# Fitting a minibinder to ATP synthase subunit delta

The surface this binder covers is a mostly helical patch near the N-terminus of ATP synthase subunit delta from Alphaproteobacteria, where hydrophobic side chains lie among charged and polar ones. The binder is a three-helix protein of 69 residues.

Target sequence: MSKGGSIVSGVAGRYATALFELTAEEKNIDAVTADLDRFDALIVESDDLARLVRVPVFTAEQQLAAISAVLDKAGIGGTAGNFIRLVASNHRLFLVREIIKAYKALVAESRGIVRAEVTLAEEPSPKALEEIKTSLQGAAKGGEVILDVKVNPAILGGIIVKLGSRLVDASLRYKLNSIRLALKEVG

Starting binder: SEERERRILILLPIMILKQAGFSATVIKYVRNPEKLMDEGERKKFNEKMGEFEEEWDELEEQYKKALAQ

Structure prediction before any mutation:
């Protein structure tokens, strides 16, 4: 996946790609996924941990010390624990939930499940959204597609498609035509 | 267009190479977490990661712009 002709978009994607390369090499993908799921669940369950992760009132040293205590208490060590500490050490702990999502998307993609992210200049109608999903399901070669839509006016009316956790490496012309044709068939 | 496709063909390999460097750095410190406890080594890590992120952000913006055309 990460070695092919495609690239994972965004800061969270960069971290997730690195982690996936490591866990694939170490052959501990599922163990790390389980540890990350447990950590994510702790963030959901604890307002204090959610604040520690998201609110930048702590120094990096305070945040790292606090997150280390949480990881130790939860029994989250090894690759997952080391990775979370690394993210905190680089002042990116606020992205940890996005990183976990991106990592899980890479795992799912390696097993035939594809998540698609589409960036549009404006909010799509529900009908346009369904047509985009249908078009991308065809492009995913029979894999299951989970669609996530982002709105970014800065792209001035264009469309950016990220199929799976990577940037699309297929011909831009081909992708645009496929999406345009799918939208025209709305009816 | 042909210019758009040429731009993407140039940008994508560069971004792949930058990702490989980023991944190698992350993997090094995940496997050697004690290095991040040393203040000097941690500063080097932060600087290297910052350089990767700045370079990547510029390349990604160029790539997204090419796709949007």

All structures and binding effects described here are computed predictions, not measurements.

The binder's first helix runs across the target's I7, R14, A18 and L22, while its third reaches the target's Y15, N90 and R92. Every mutation is in the binder, and each mutant is compared with the template, the best design up to that point.

## W56→F

What's the verdict on W56→F? Favourable: predicted binding improves, and this mutant becomes the template.

In the binder's third helix, tryptophan packs against the target's I7 and R14. Phenylalanine keeps only R14, the binder shifts, and its D57 loses a salt bridge to that arginine. These losses don't explain the gain, though a smaller ring may let the helix settle more comfortably.

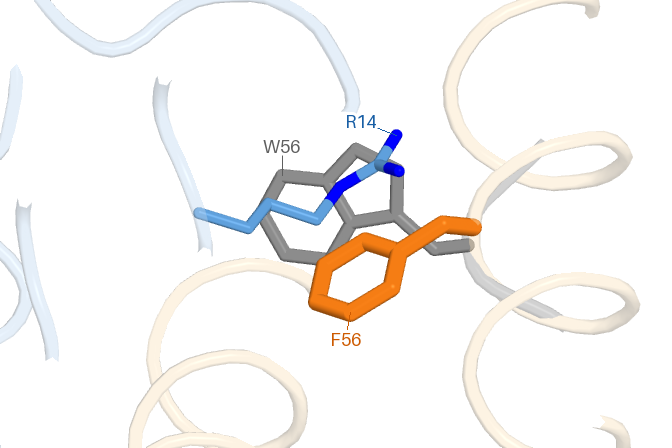
W56→F beside the target's R14, with the old side chain in gray, the new one in orange and target residues in blue. Throughout, dashed lines are the polar contacts of just the one model drawn; a bond that most other predictions lack is treated as absent in the text.

## K64→L

Which way does K64→L move binding? Neither way: the prediction is about the same, so the template stays.

The lysine, late in the third helix, has no steady partner. Leucine packs on the target's V8 as the binder shifts. That hydrophobic pairing is reasonable, but V8 lies in a loop at the edge of the site, where it may add little.

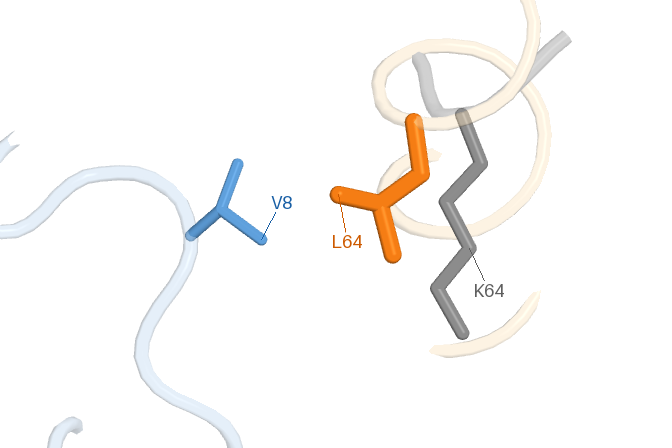
K64→L near the target's V8.

## I27→Q, M49→R and E53→V

Would binding suffer with I27→Q, M49→R and E53→V? Yes, it is predicted to suffer badly.

In the first helix, Q27 retains isoleucine's contact with the target's L22 and adds hydrogen bonds to its E21 and A18 backbone. In the third, M49 packs on the target's Y15 and N90, whereas arginine loses Y15 and brings a positive charge close to the target's R92. Valine removes the binder's E53 salt bridge to that same R92 and only grazes the target's V11 and R14.

Replacing attraction with repulsion near R92 is a plausible cause, although no mutation is tested alone.

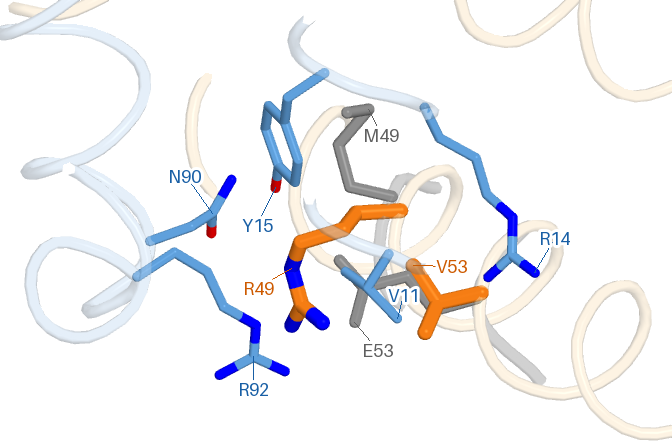
M49→R and E53→V with the target's V11, R14, Y15, N90 and R92.

## L9→F, Q19→I and N46→K

Do L9→F, Q19→I and N46→K raise binding? They don't; they lower it in the prediction.

Binder position 9 makes no steady contact either way. Q19, in the first helix, packs on the target's R14 and T17 and hydrogen-bonds to the R14 backbone, but isoleucine merely brushes the target's I7. N46, in the third helix, hydrogen-bonds to the target's N90 and S89 backbone, while lysine makes only glancing contacts. Losing either well-fitted amide could account for the decline.

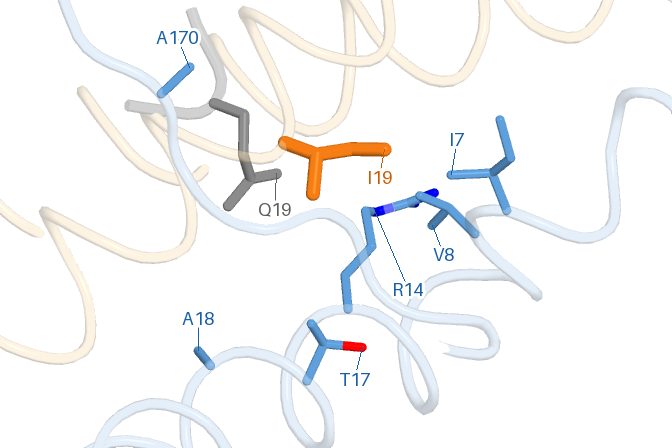
Q19→I amid target residues including I7, R14 and T17.

## Q19→T, S23→F and R31→K

Does the mutant with Q19→T, S23→F and R31→K bind less well than the template? Yes, it is modelled to bind less well.

Threonine gives up glutamine's hold on the target's R14 and T17. Phenylalanine spreads beyond serine's partner, the target's A18, onto R14, T17 and E21. Lysine still packs on the target's L22 but lacks arginine's salt bridges to its E25 and E26. The extra packing apparently cannot offset the lost polar contacts, though the individual effects are unresolved.

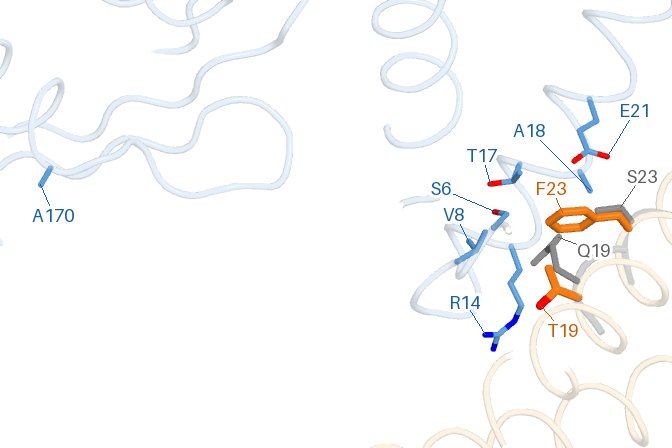
S23→F and Q19→T near the target's R14, T17, A18 and E21.

## L9→M, Q19→D and V30→Y

How do L9→M, Q19→D and V30→Y fare? Very unfavourably, with much weaker predicted binding.

Binder position 9 again has no steady contact, and the short D19 scarcely reaches the target's R14. The binder's V30 nestles against the target's L22, T79 and F83, with its backbone hydrogen-bonded to N82. Tyrosine hydrogen-bonds to T79 but loses F83 and the backbone bond.

The binder shifts, and its V26 parts from the target's F83, its I27 from L22 and its R31 from E26. This suggests that the ring is too large for the hollow, though D19 may share the blame.

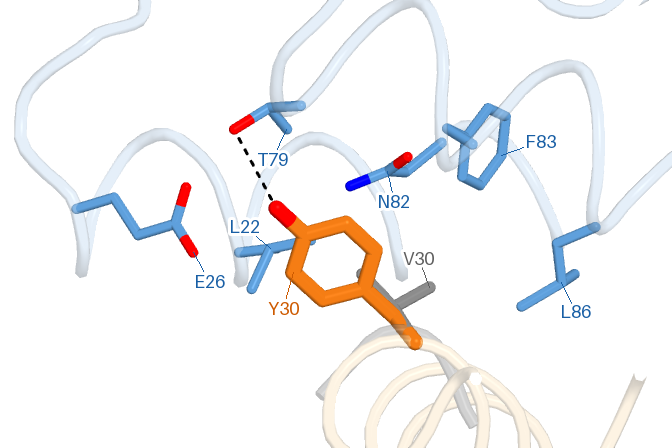
V30→Y among target residues including L22, T79, N82 and F83.

## Q19→M, A20→K and S23→A

In which direction do Q19→M, A20→K and S23→A take binding? The computed result shows no clear change, and the template is kept.

Methionine loses glutamine's hydrogen bond but preserves its packing on the target's R14 and T17. Alanine rests on the target's A18 as serine does, and binder position 20 has no steady contact before or after. Compared with the earlier mutants, this hints that a slender side chain with enough reach matters more at position 19 than the hydrogen bond.

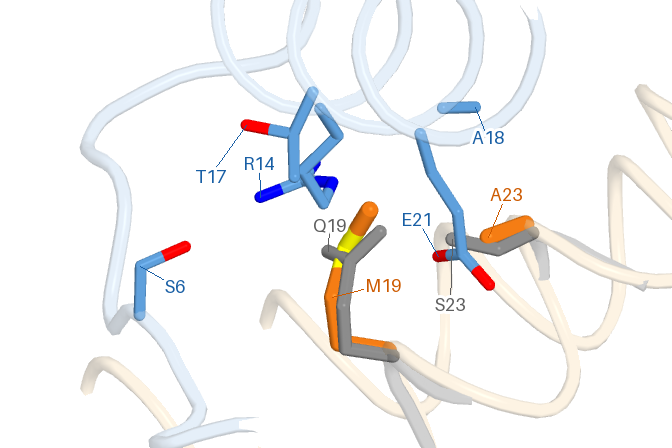
Q19→M and S23→A near the target's R14, T17 and A18.

## R31→Y, P33→S and M49→F

If R31→Y, P33→S and M49→F are made, does binding suffer? Yes, severely, according to the prediction.

In the template, R31 pairs with the target's E25 and E26, P33 in the second helix packs on its N82, and M49 lies against its Y15 and N90. The mutant cannot be placed reliably on the target, so its contacts are unknown. Tyrosine cannot supply arginine's charge, but any of the mutations might contribute.

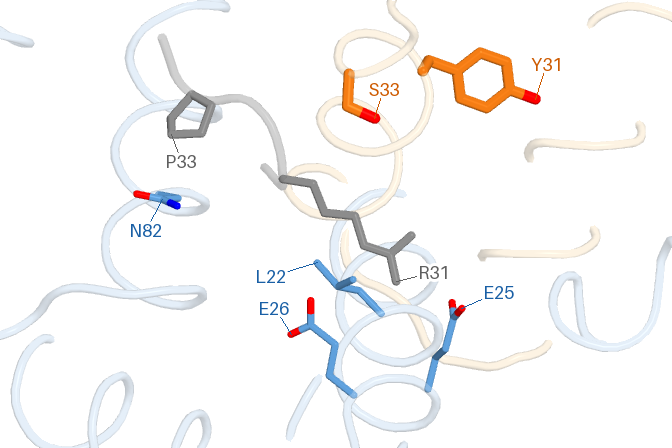
R31→Y and P33→S, laid onto the template's pose, with the target's L22, E25, E26 and N82.

## Q19→W, F22→P and S23→F

Is binding raised by Q19→W, F22→P and S23→F? It isn't; predicted binding falls sharply.

These first-helix positions cover the target's R14, Y15, T17 and A18, with the binder's F22 packing on R14 and Y15. The mutant's position is too uncertain to read contacts from. Proline removes an aromatic ring and tends to break helices, and the bulky newcomers on either side may crowd the surface. Their effects cannot be separated.

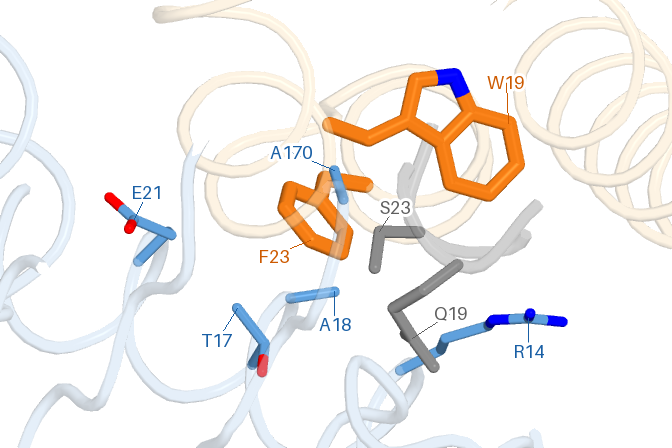
S23→F and Q19→W with target residues including R14, T17, A18 and E21.

## E54→K

Does E54→K bind less well than the template? No, it is expected to bind about as well, and the template stands.

Neither side chain at this third-helix position contacts the target steadily. The binder shifts, but the charge reversal seems tolerated because it has no partner to attract or repel.

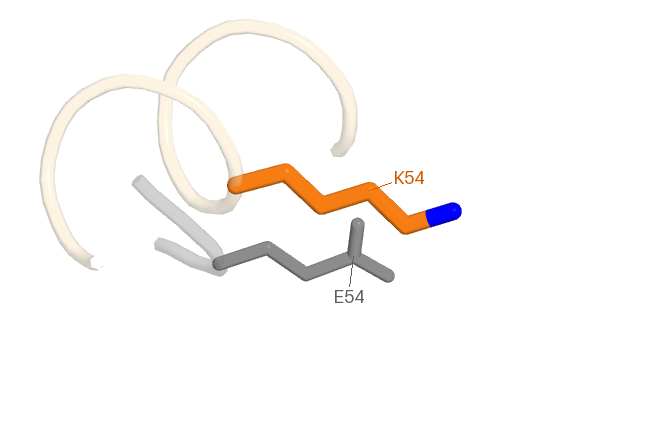
E54→K, with no target residue close enough to be drawn.

## I16→L

What's the verdict on I16→L? Neutral: predicted binding is essentially unchanged, and the mutation is not kept.

In the template's first helix, isoleucine has no steady target contact. Leucine only skims the target's G5, S6 and I7, probably too lightly for this similar side chain to matter.

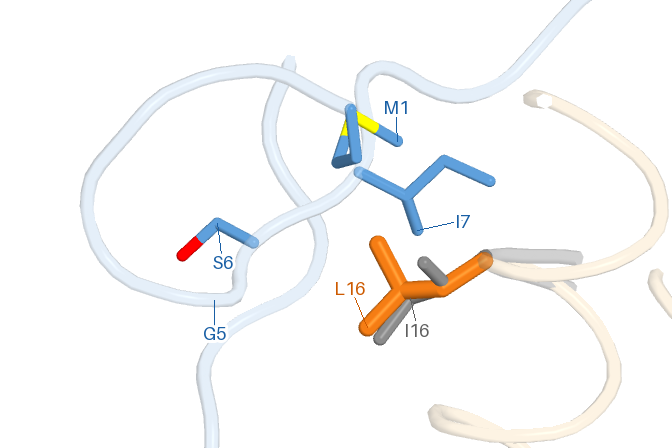
I16→L beside the target's M1, G5, S6 and I7.

## R31→E

Does binding move up or down with R31→E? Down: it deteriorates greatly in the prediction.

Near the end of the first helix, arginine packs on the target's L22 and forms salt bridges with its E25 and E26. Glutamate loses all this and puts a negative charge beside E26. The binder shifts, and even its N46 loses the hydrogen bonds to the target's S89 and N90.

This lone mutation isolates the importance of position 31. Arginine probably anchors the helix to the acidic patch, which also fits the earlier mutants carrying lysine or tyrosine.

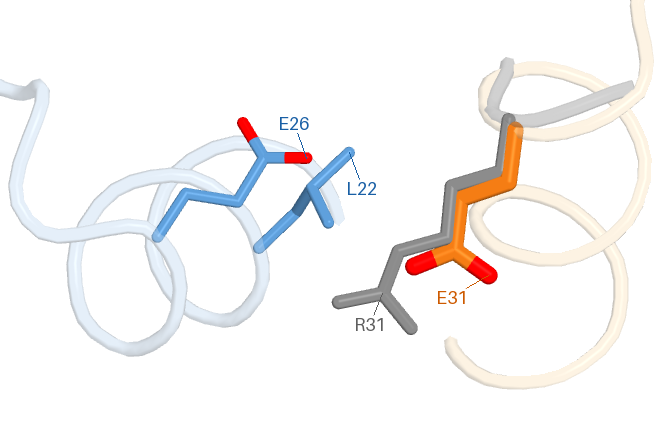
R31→E with the target's L22 and E26.

## I27→K

Would I27→K hurt binding? No, predicted binding holds roughly steady, and the template remains.

Lysine maintains isoleucine's packing on the target's L22 and adds salt bridges to its E21 and E25. The charges match, but exposed salt bridges often repay little more than the cost of displacing water and pinning down a flexible side chain, which may explain the flat result.

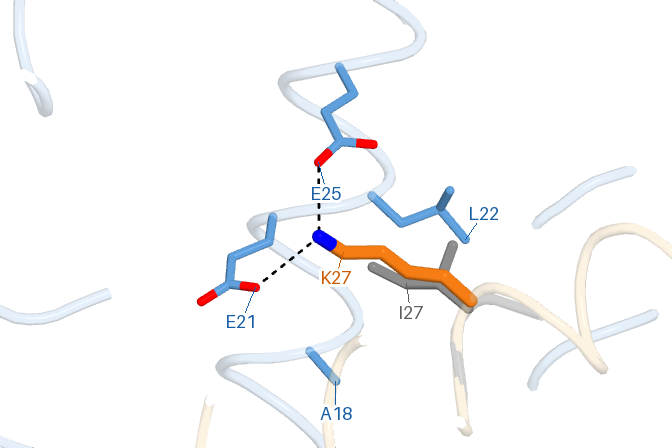
I27→K with the target's A18, E21, L22 and E25.

## L12→T, M15→L and F56→L

Do L12→T, M15→L and F56→L strengthen binding? They do in the prediction, and this mutant becomes the template.

In the binder's first helix, L12 packs on the target's V168, whereas threonine only brushes its I7. M15 has no steady contact, but leucine packs on the target's I7. L56 keeps phenylalanine's contact with the target's R14.

As the binder shifts, its third helix gains a hydrogen bond from E53 to the target's Y15, a salt bridge from D57 to R14, and packing of E60 on V8. Smaller side chains may allow a closer fit, but no single mutation can take the credit.

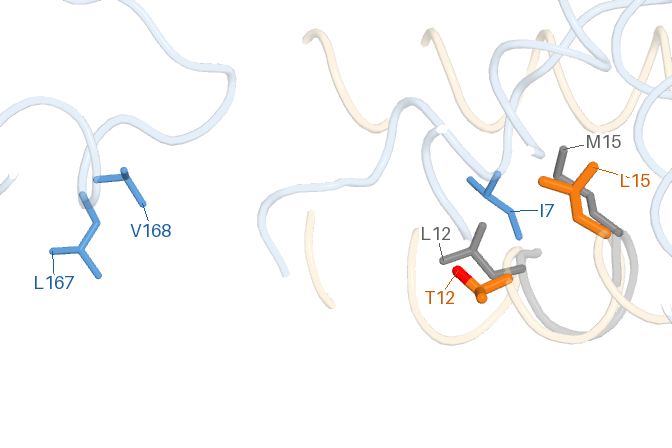
L12→T and M15→L with the target's I7, L167 and V168.

## V26→Y

Does V26→Y bind less well than the template? Yes, far less well in the prediction.

The binder's valine fits against the target's A18, F83 and L86. Tyrosine keeps F83 and L86, trades A18 for Y15, and hydrogen-bonds to the backbone of the target's L86 and V87. Meanwhile the binder's V30 loses the target's T79. The large ring likely disturbs a snug hydrophobic fit that the new hydrogen bonds cannot make up for.

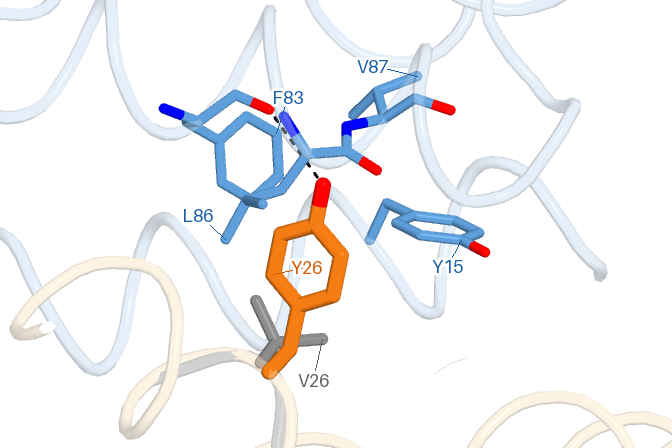
V26→Y with the target's Y15, F83, L86 and V87.

## The resulting design

The best design carries L12→T, M15→L and leucine at position 56, reached through W56→F and then F56→L. It is predicted to bind better than the starting binder, with a confidently modelled interface.

Final binder: SEERERRILILTPILILKQAGFSATVIKYVRNPEKLMDEGERKKFNEKMGEFEEELDELEEQYKKALAQ

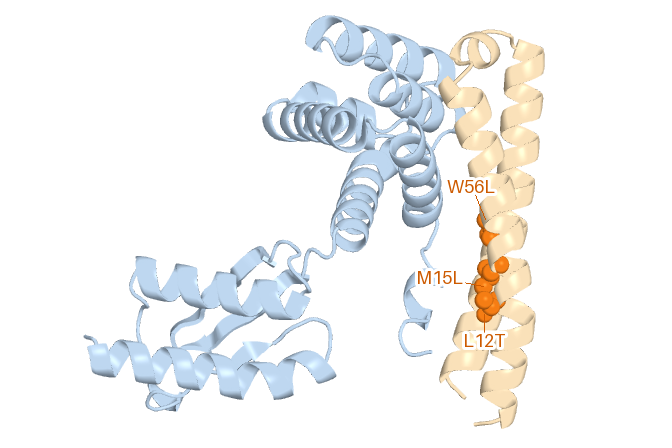
The final complex, with the target in pale blue, the binder in pale orange and side chains that differ from the start as orange spheres.

## What this target wants from a binder

The predictions favour compact hydrophobic side chains at binder positions 26 and 30, facing the target's A18, L22, F83 and L86, and arginine at 31 against its E25 and E26. Binder position 19 seems to need a long, slender glutamine or methionine along the target's R14 and T17. The best model also has leucines at 15 and 56, on the target's I7 and R14 respectively.

Other binder contacts look worth keeping, though none is tested alone: F22 and M49 on the target's Y15, N46 bonded to its S89 and N90, E53 paired with its R92, and D57 and E60 paired with its R14.

The predictions argue most directly against tyrosine at binder position 26 and negative charge at 31. Mutants with several changes also caution against a large ring at 30, proline at 22 and positive charge near the target's R92. Extra contacts at the rim, as from the binder's K27 or L64, bring no clear predicted gain.